# Substitutions in a minibinder against a Borrelia plasmid partition protein

The target is a plasmid partition protein from Borrelia.

Target sequence: MEIKLNKRVILDEEDPDDEKIVSTNEEKILYYNSLKERLKANFRKEIFHKVDSIRILKEIKDNKYYKLDGYKSFDSFIKSYRLARSQVYVYLKIASAIEKGLIEENYIIENGIHDAFNLIQNTRNKTINKSKKESIQSLSFQLESQESYDFYKQNTKLIGFILDELVVNKKDWLQEFIDKFNVLNE

Starting binder sequence: SEAYDRYRNETLEEVMEELEYLGITGEEGIRMFLEDMREFLAEDPDLEISPAALYIIMEEIYEEIMRRQ

A model of the two together, with the target as the first chain:
């Protein structure tokens, strides 16, 4: 288990004498080792309980159980527990990865939430790059406005989302633009 | 609007705290985090911010994070 201990850890000692000193130093080392094992065990327990809480949160969200208690939305439910939306997002991402078999619970218990999330993001990053190589081809077209070009160039992901949204979920909006385009080219 | 500004500012504060906790400081990592946050927030059926506005908010948050570095 690797926990972020870069913030804080320390030890003790005793006066020298022949066998006494060696025996005493060995006793201090053994005690120190036992303290380290207890510390590791306690951190593991904390992470184990957090993994359980992460699973619980996902189950409540997926099944909308928060509505049984009068919450209109999952966000209002998590706010009642004083959980930040960004923190719950991280938890749910991990829970989803466990469910999909992308990461094991034992990895999380051994390495912590921080490393687990970063592993998931690194794996997703590789998958996205691979999908780009094997997915829908890029389109190129000439924009007539420098203002539009400047905005789109700075916001390429956003523009891709908007174009997809228009085709998939906002056909009535798209149709208005199609109609206008047809009128202008008549 | 006031609702748009409040939503953006609250989201920015939550994101900055979590990025610090996770140790995410690179441009690519921050962008991935914000995209995932956007997807998570967009799942809320009671979301008062349009999907397009949410995209713009995430871009504004990205720019503000970069400016503060």
């Amino acid at each position: 288990m690797e926990i972020k201990l870069n913030k804080r850890v320390i030890l003790d000692e005793e006066d020298p004498d022949d066998e006494k000193i060696v025996s005493t130093n060995e006793e201090k080392i053994l005690y120190y080792n036992s303290l380290k094992e207890r510390l590791k065990a306690n951190f593991r327990k904390e992470i184990f309980h957090k993994v359980d809480s992460i699973r619980i949160l996902k189950e409540i969200k997926d099944n909308k159980y928060y509505k049984l208690d009068g919450y209109k939305s999952f966000d209002s439910f998590i706010k009642s527990y004083r959980l930040a939306r960004s923190q719950v997002y991280v938890y749910l991402k991990i829970a989803s990865a466990i469910e999909k078999g992308l990461i094991e619970e034992n990895y999380i218990i051994e390495n912590g939430i921080h490393d687990a999330f970063n592993l998931i993001q690194n794996t997703r990053n590789k998958t996205i790059n691979k999908s780009k190589k094997e997915s829908i081809q890029s389109l190129s077209f000439q924009l007539e406005s420098q203002e539009s070009y400047d905005f789109y160039k700075q916001n390429t992901k956003l523009i891709g989302f908007i174009l997809d949204e228009l085709v998939v979920n906002k056909k009535d909006w798209l149709q208005e633009f199609i109609d206008k385009f047809n009128v202008l080219n008549e | 609007s006031e609702a748009y500004d409040r939503y953006r500012n609250e989201t920015l504060e939550e994101v900055m705290e979590e990025l610090e906790y996770l140790g995410i400081t690179g441009e690519e990592g921050i962008r991935m985090f914000l995209e995932d946050m956007r997807e998570f927030l967009a799942e809320d059926p009671d979301l008062e911010i349009s999907p397009a506005a949410l995209y713009i908010i995430m871009e504004e948050i990205y720019e503000e994070i970069m400016r503060r570095q």

All structures and changes in binding described here are computed predictions, not measurements.

Design 1. The model suggests that D36Q and M58F together leave affinity higher than in the starting binder. On binder helix 2, glutamine keeps the aspartate's hydrogen bonds to target Y89 and Q121, but trades salt bridges with target K93 and R124 for packing against R124. Position 58, on helix 3, has no lasting target contact with either side chain. The binder also shifts, bringing its Y7 and E10 to target R85 and its D46 to target K67. Neither substitution can be credited from this comparison alone, and both are carried forward.

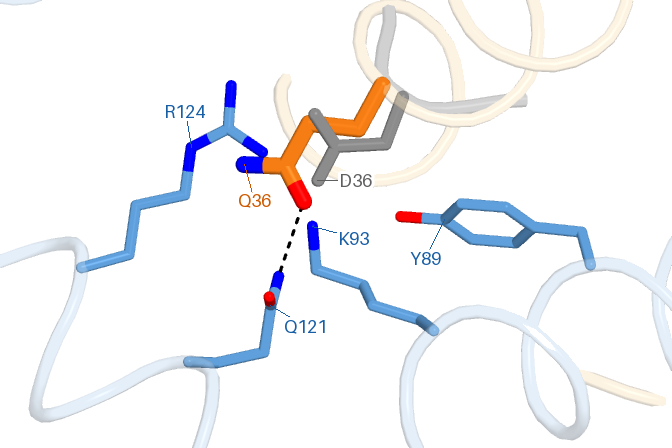
D36Q near target Y89, K93, Q121 and R124, with the old binder overlaid on the new pose, the old side chain gray, the new one orange and target residues blue. Dashes in these pictures mark polar contacts in a single prediction; the text goes by what most predictions agree on, which may be fewer bonds.

Design 2. Taken alone, the Q36D variant may well bind as tightly as the best design so far. The restored aspartate still lies against target Y89 and hydrogen-bonds to Q121, though it lacks the glutamine's hydrogen bond to Y89 and contact with R124. Because this design differs from the start only by M58F, that substitution probably accounts for the earlier gain, perhaps through packing within the binder. Q36 stays.

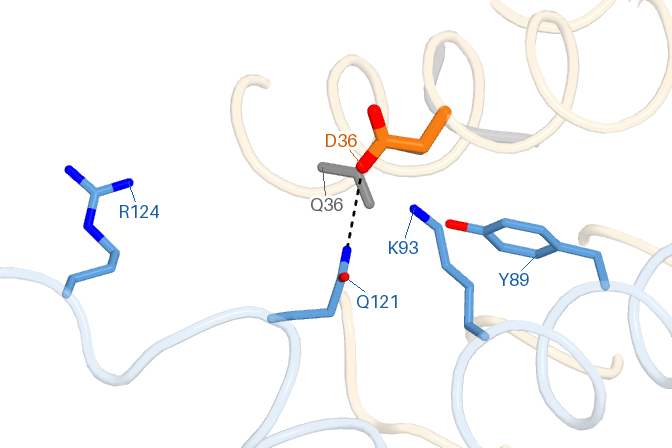
Q36D beside target Y89, K93, Q121 and R124.

Design 3. Versus the best design so far, the F33Y variant is probably the weaker binder. The phenylalanine on helix 2 sits against target S86, Y89, V90 and F117. Tyrosine keeps the contacts with Y89, V90 and F117 and hydrogen-bonds to the S86 backbone. That bond may not repay the cost of placing a hydroxyl in a largely nonpolar site, and F33 is retained.

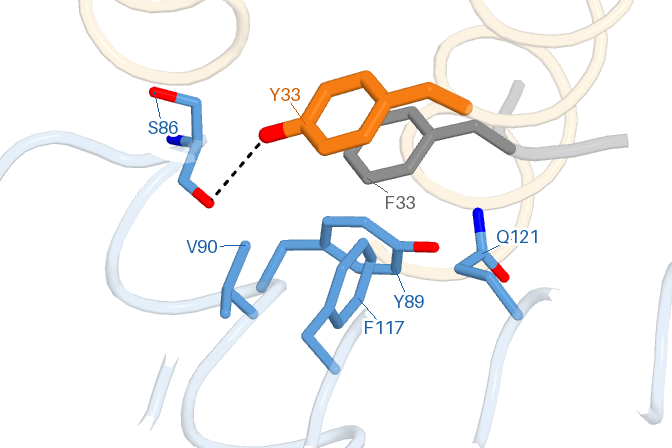
F33Y among target S86, Y89, V90, F117 and Q121.

Design 4. If L22N is applied, binding is predicted to go down. The leucine on helix 1 rests against target H114 and F117, while its backbone hydrogen-bonds to H114. Asparagine preserves the backbone bond and adds one from its side chain to H114, but gives up the packing. A close nonpolar fit seems to be worth more here than an extra polar contact, so L22 stays.

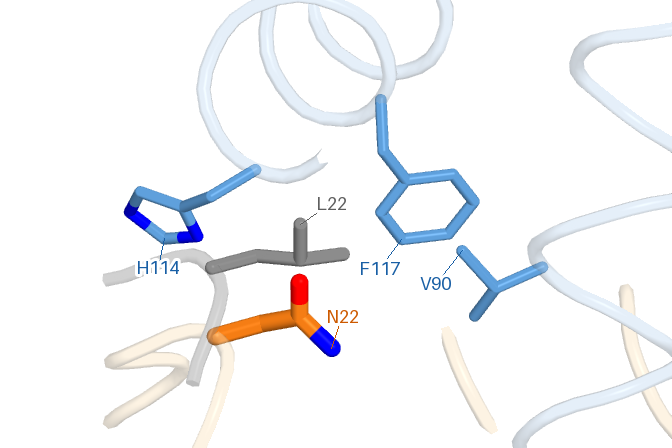
L22N near target V90, H114 and F117.

Design 5. Incorporating E18H and E60Q is expected to reduce affinity sharply. Binder E18, on helix 1, lies across target S86, Q87 and V90, whereas E60, on helix 3, makes no consistent contact. The variant cannot be placed reliably on the target, so its contacts are unknown. Position 18 is the likelier cause because it lies in the interface, but the effects are not separated. Neither substitution is kept.

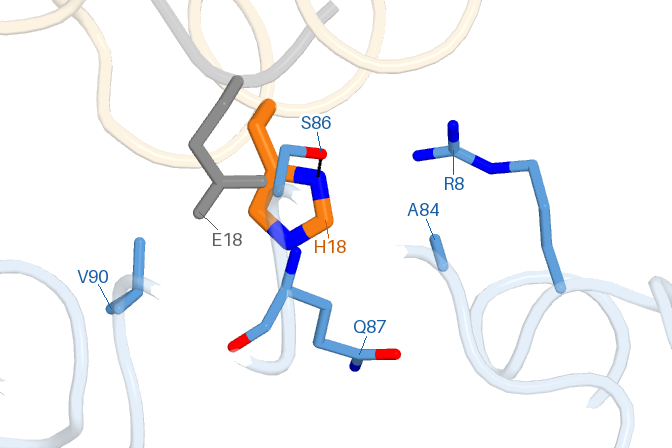
E18H with target R8, A84, S86, Q87 and V90.

Design 6. The model suggests that Y21L raises affinity. The tyrosine on helix 1 only grazes target I113 and H114, while leucine settles against H114. The smaller, branched side chain probably fits this surface better, extending the nonpolar contact made by binder L22. Elsewhere, binder L41 meets target R85 and binder E43 forms a salt bridge with target K61. This becomes the best design so far.

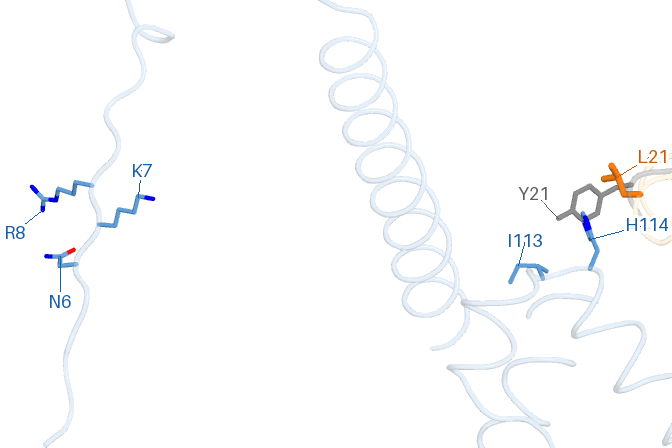
Y21L near target N6, K7, R8, I113 and H114.

Design 7. The variant with Y7Q and D44K may well bind far less tightly than the best design so far. Binder Y7, on helix 1, leans on target R85, and binder D44, in the loop after helix 2, hydrogen-bonds to the backbone of target F74. No dependable binding geometry emerges for the variant. Glutamine lacks a ring to lay against arginine, and lysine cannot accept a hydrogen bond as a carboxylate does, so either could be responsible. Both are discarded.

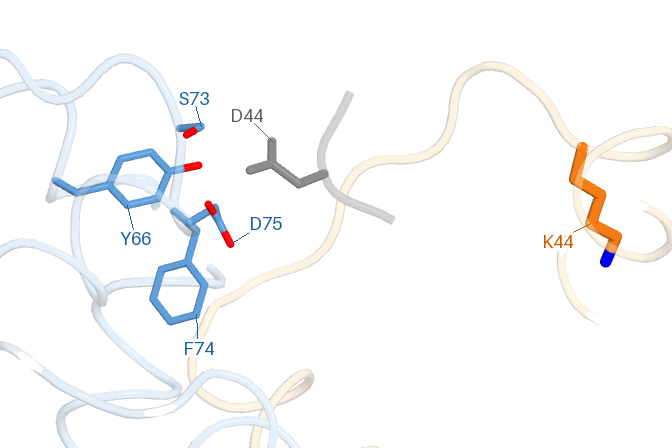
D44K, overlaid on the earlier design's pose, near target Y66, S73, F74 and D75.

Design 8. Compared with the best design so far, the E28Y variant is probably the stronger binder. Neither glutamate nor tyrosine at this helix 2 position holds a contact with the target, and binder T11 and L41 lose their contacts with target R85. The contacts do not explain the gain, although removing a negative charge may help indirectly. Y28 is carried forward.

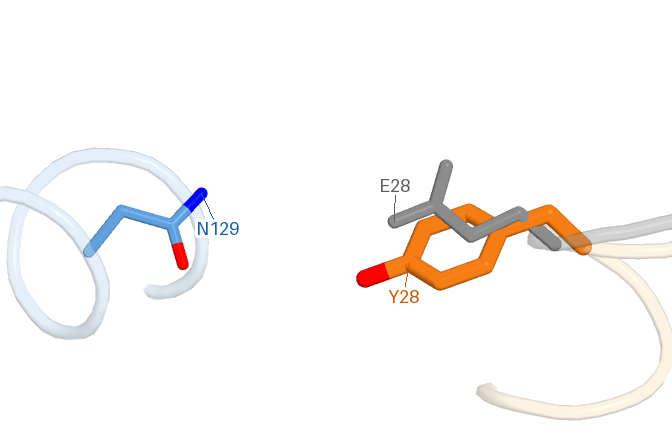
E28Y and target N129.

Design 9. If L47E is applied, binding is predicted to fall steeply. The leucine, in the loop between helices 2 and 3, lies against target D75, whereas glutamate merely brushes target K72. Neighboring binder D46 loses its salt bridge with target K67 and its contact with S73, and new contacts to target K79 and R85 evidently do not compensate. A nonpolar side chain may be needed to hold this loop in position, and L47 remains.

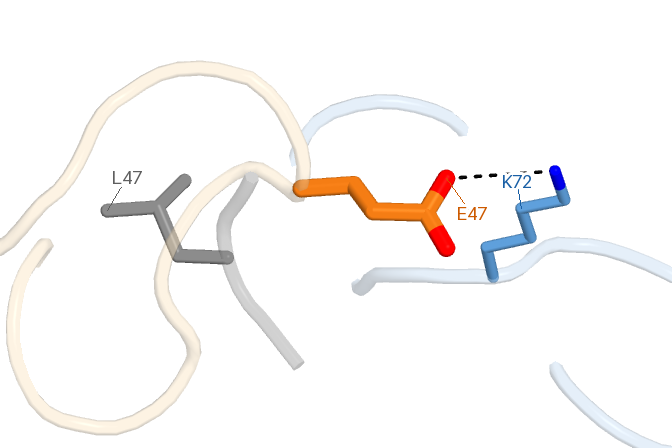
L47E near target K72, with the old binder overlaid on the new pose.

Design 10. Incorporating L22Y is expected to reduce affinity greatly. Tyrosine keeps the leucine's contacts with target H114 and F117 and reaches V90 as well. However, the backbone hydrogen bond from this position, by now made to target N118, disappears, and binder E18 loses contact with target V90. Together with L22N, this suggests a site that suits a nonpolar side chain of moderate size, with the larger ring crowding its neighbors. L22 is kept.

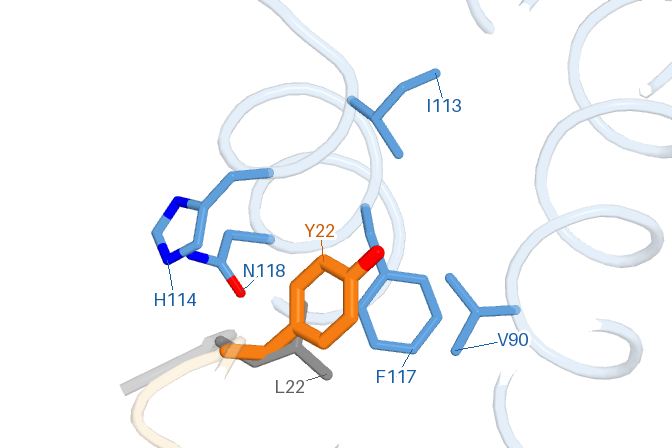
L22Y among target V90, I113, H114, F117 and N118.

Design 11. The model suggests that Y7F, E35D and Q36D together leave affinity higher than before. Phenylalanine rests on target R85 as tyrosine does, so the hydroxyl appears dispensable. Position 35, on helix 2, stays clear of the target. D36 keeps contact with target Y89 and the hydrogen bond to Q121, and forms a salt bridge with R124 in place of the glutamine's hydrogen bonds to Y89 and R124. Q36D alone made little difference in design 2, so the gain cannot simply be assigned to that salt bridge. All three substitutions are carried forward.

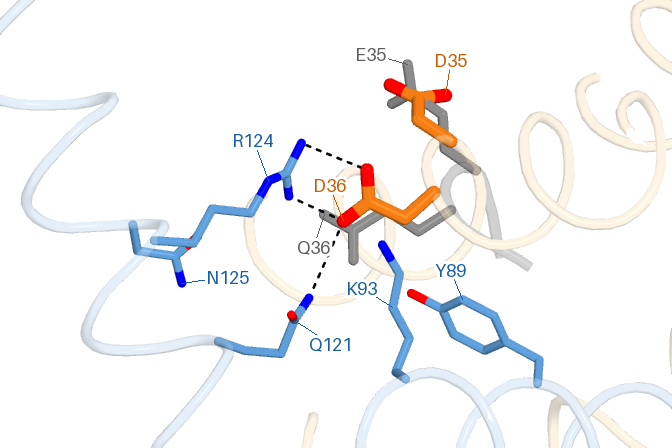
Q36D and E35D near target Y89, K93, Q121, R124 and N125.

Design 12. The variant with F7Y, E14L and V15F may well bind much less tightly than the best design so far. All three positions lie on helix 1. Binder E14 forms a salt bridge with target K79, lies against A84, and hydrogen-bonds to the R85 backbone and, through its own backbone, to S86. Binder V15 only skims target S86. The variant's placement is too uncertain to show contacts. Tyrosine at position 7 is tolerated in earlier designs, so the lost carboxylate or the added bulk at position 15 is the likelier cause. None is adopted.

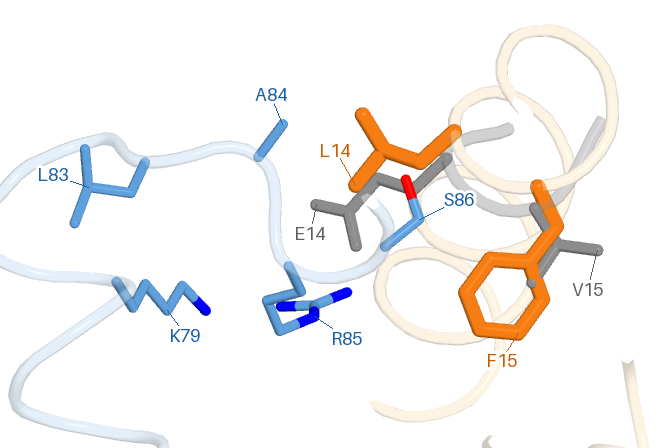
E14L and V15F near target K79, L83, A84, R85 and S86.

Design 13. Versus the best design so far, the variant with E14R, M32F and F33L is probably a far weaker binder. Arginine puts a positive charge where binder E14 pairs with target K79. Leucine removes the ring that binder F33 sets against target Y89, V90 and F117, while binder M32 has only marginal contact with target N125. The complex again has no reliable geometry. Loss of E14 is common to this design and design 12, which hints at its importance without isolating it. The substitutions are dropped.

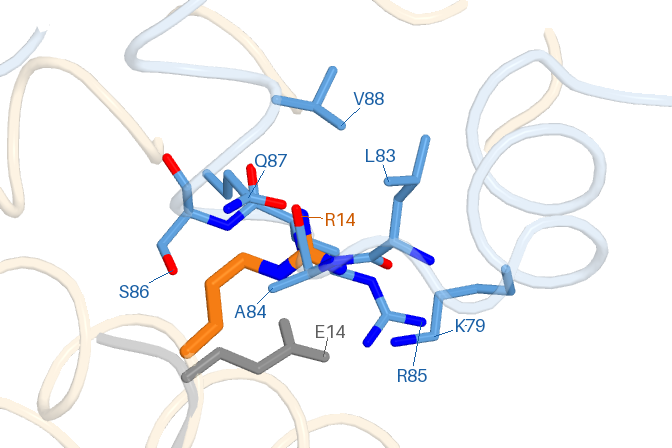
E14R, overlaid on the earlier design's pose, near target K79 and residues L83 to V88.

Design 14. If L47Q is applied, binding is predicted to go down a long way. Glutamine replaces the leucine's packing against target D75 with a hydrogen bond. Binder D46 gains contacts with target K64 and Y66, but binder D44 loses its bond to the target F74 backbone and binder E14 its salt bridge with target K79. Since neutral glutamine and charged glutamate both fare badly, the missing nonpolar side chain is a better explanation than charge repulsion. L47 stays.

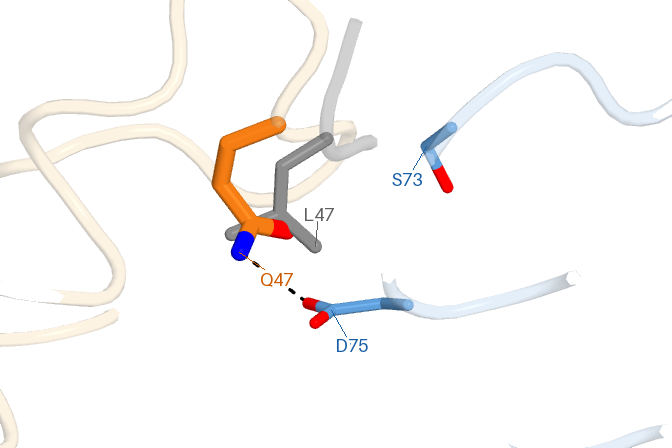
L47Q beside target S73 and D75.

Design 15. Incorporating Y28A is not expected to alter affinity appreciably. Alanine, like tyrosine, makes no persistent target contact, although binder M32 now rests against target N125. The ring therefore seems unnecessary, and the gain in design 8 more likely comes from removing glutamate. Y28 is retained.

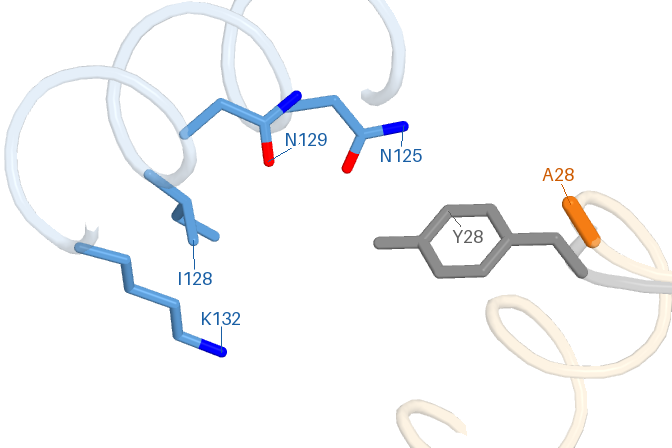
Y28A near target N125, I128, N129 and K132.

Design 11 is the best overall and is predicted to bind far better than the start. It carries Y7F, Y21L, E28Y, E35D and M58F, with position 36 back at aspartate.

Final binder sequence: SEAYDRFRNETLEEVMEELELLGITGEYGIRMFLDDMREFLAEDPDLEISPAALYIIFEEIYEEIMRRQ

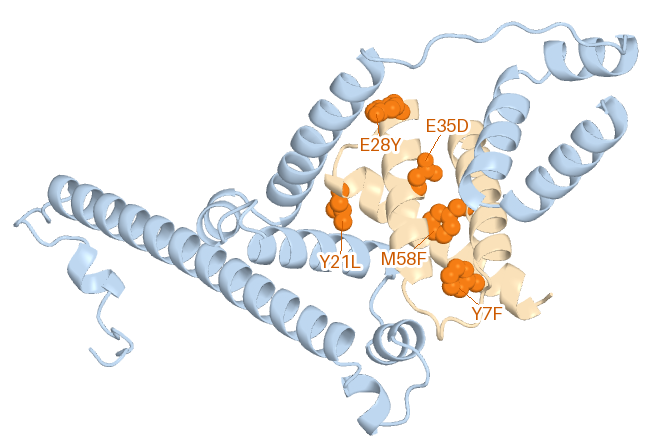
The final complex, with the target pale blue, the binder pale orange and side chains that differ from the start as orange spheres.

The predictions favor a nonpolar core on the binder: F33 against target Y89, V90 and F117, flanked by M37 and F40 on Y89, with leucines at positions 21 and 22 against target H114. They also favor leucine at binder position 47, beside target D75, and are consistent with an aromatic ring at position 7, on target R85. Around this core, binder E10, E14, E43 and D46 pair with target R85, K79, K61 and K67, respectively. Binder E18 and D44 also look worth keeping, though they, like E14, are changed only in combination. Binder position 36 accepts aspartate or glutamine to hydrogen-bond with target Q121. Away from direct contact, the predictions favor phenylalanine at position 58 and an uncharged residue at 28. They disfavor tyrosine at 22 or 33 and polar replacements for L22 or L47, even when these add a hydrogen bond.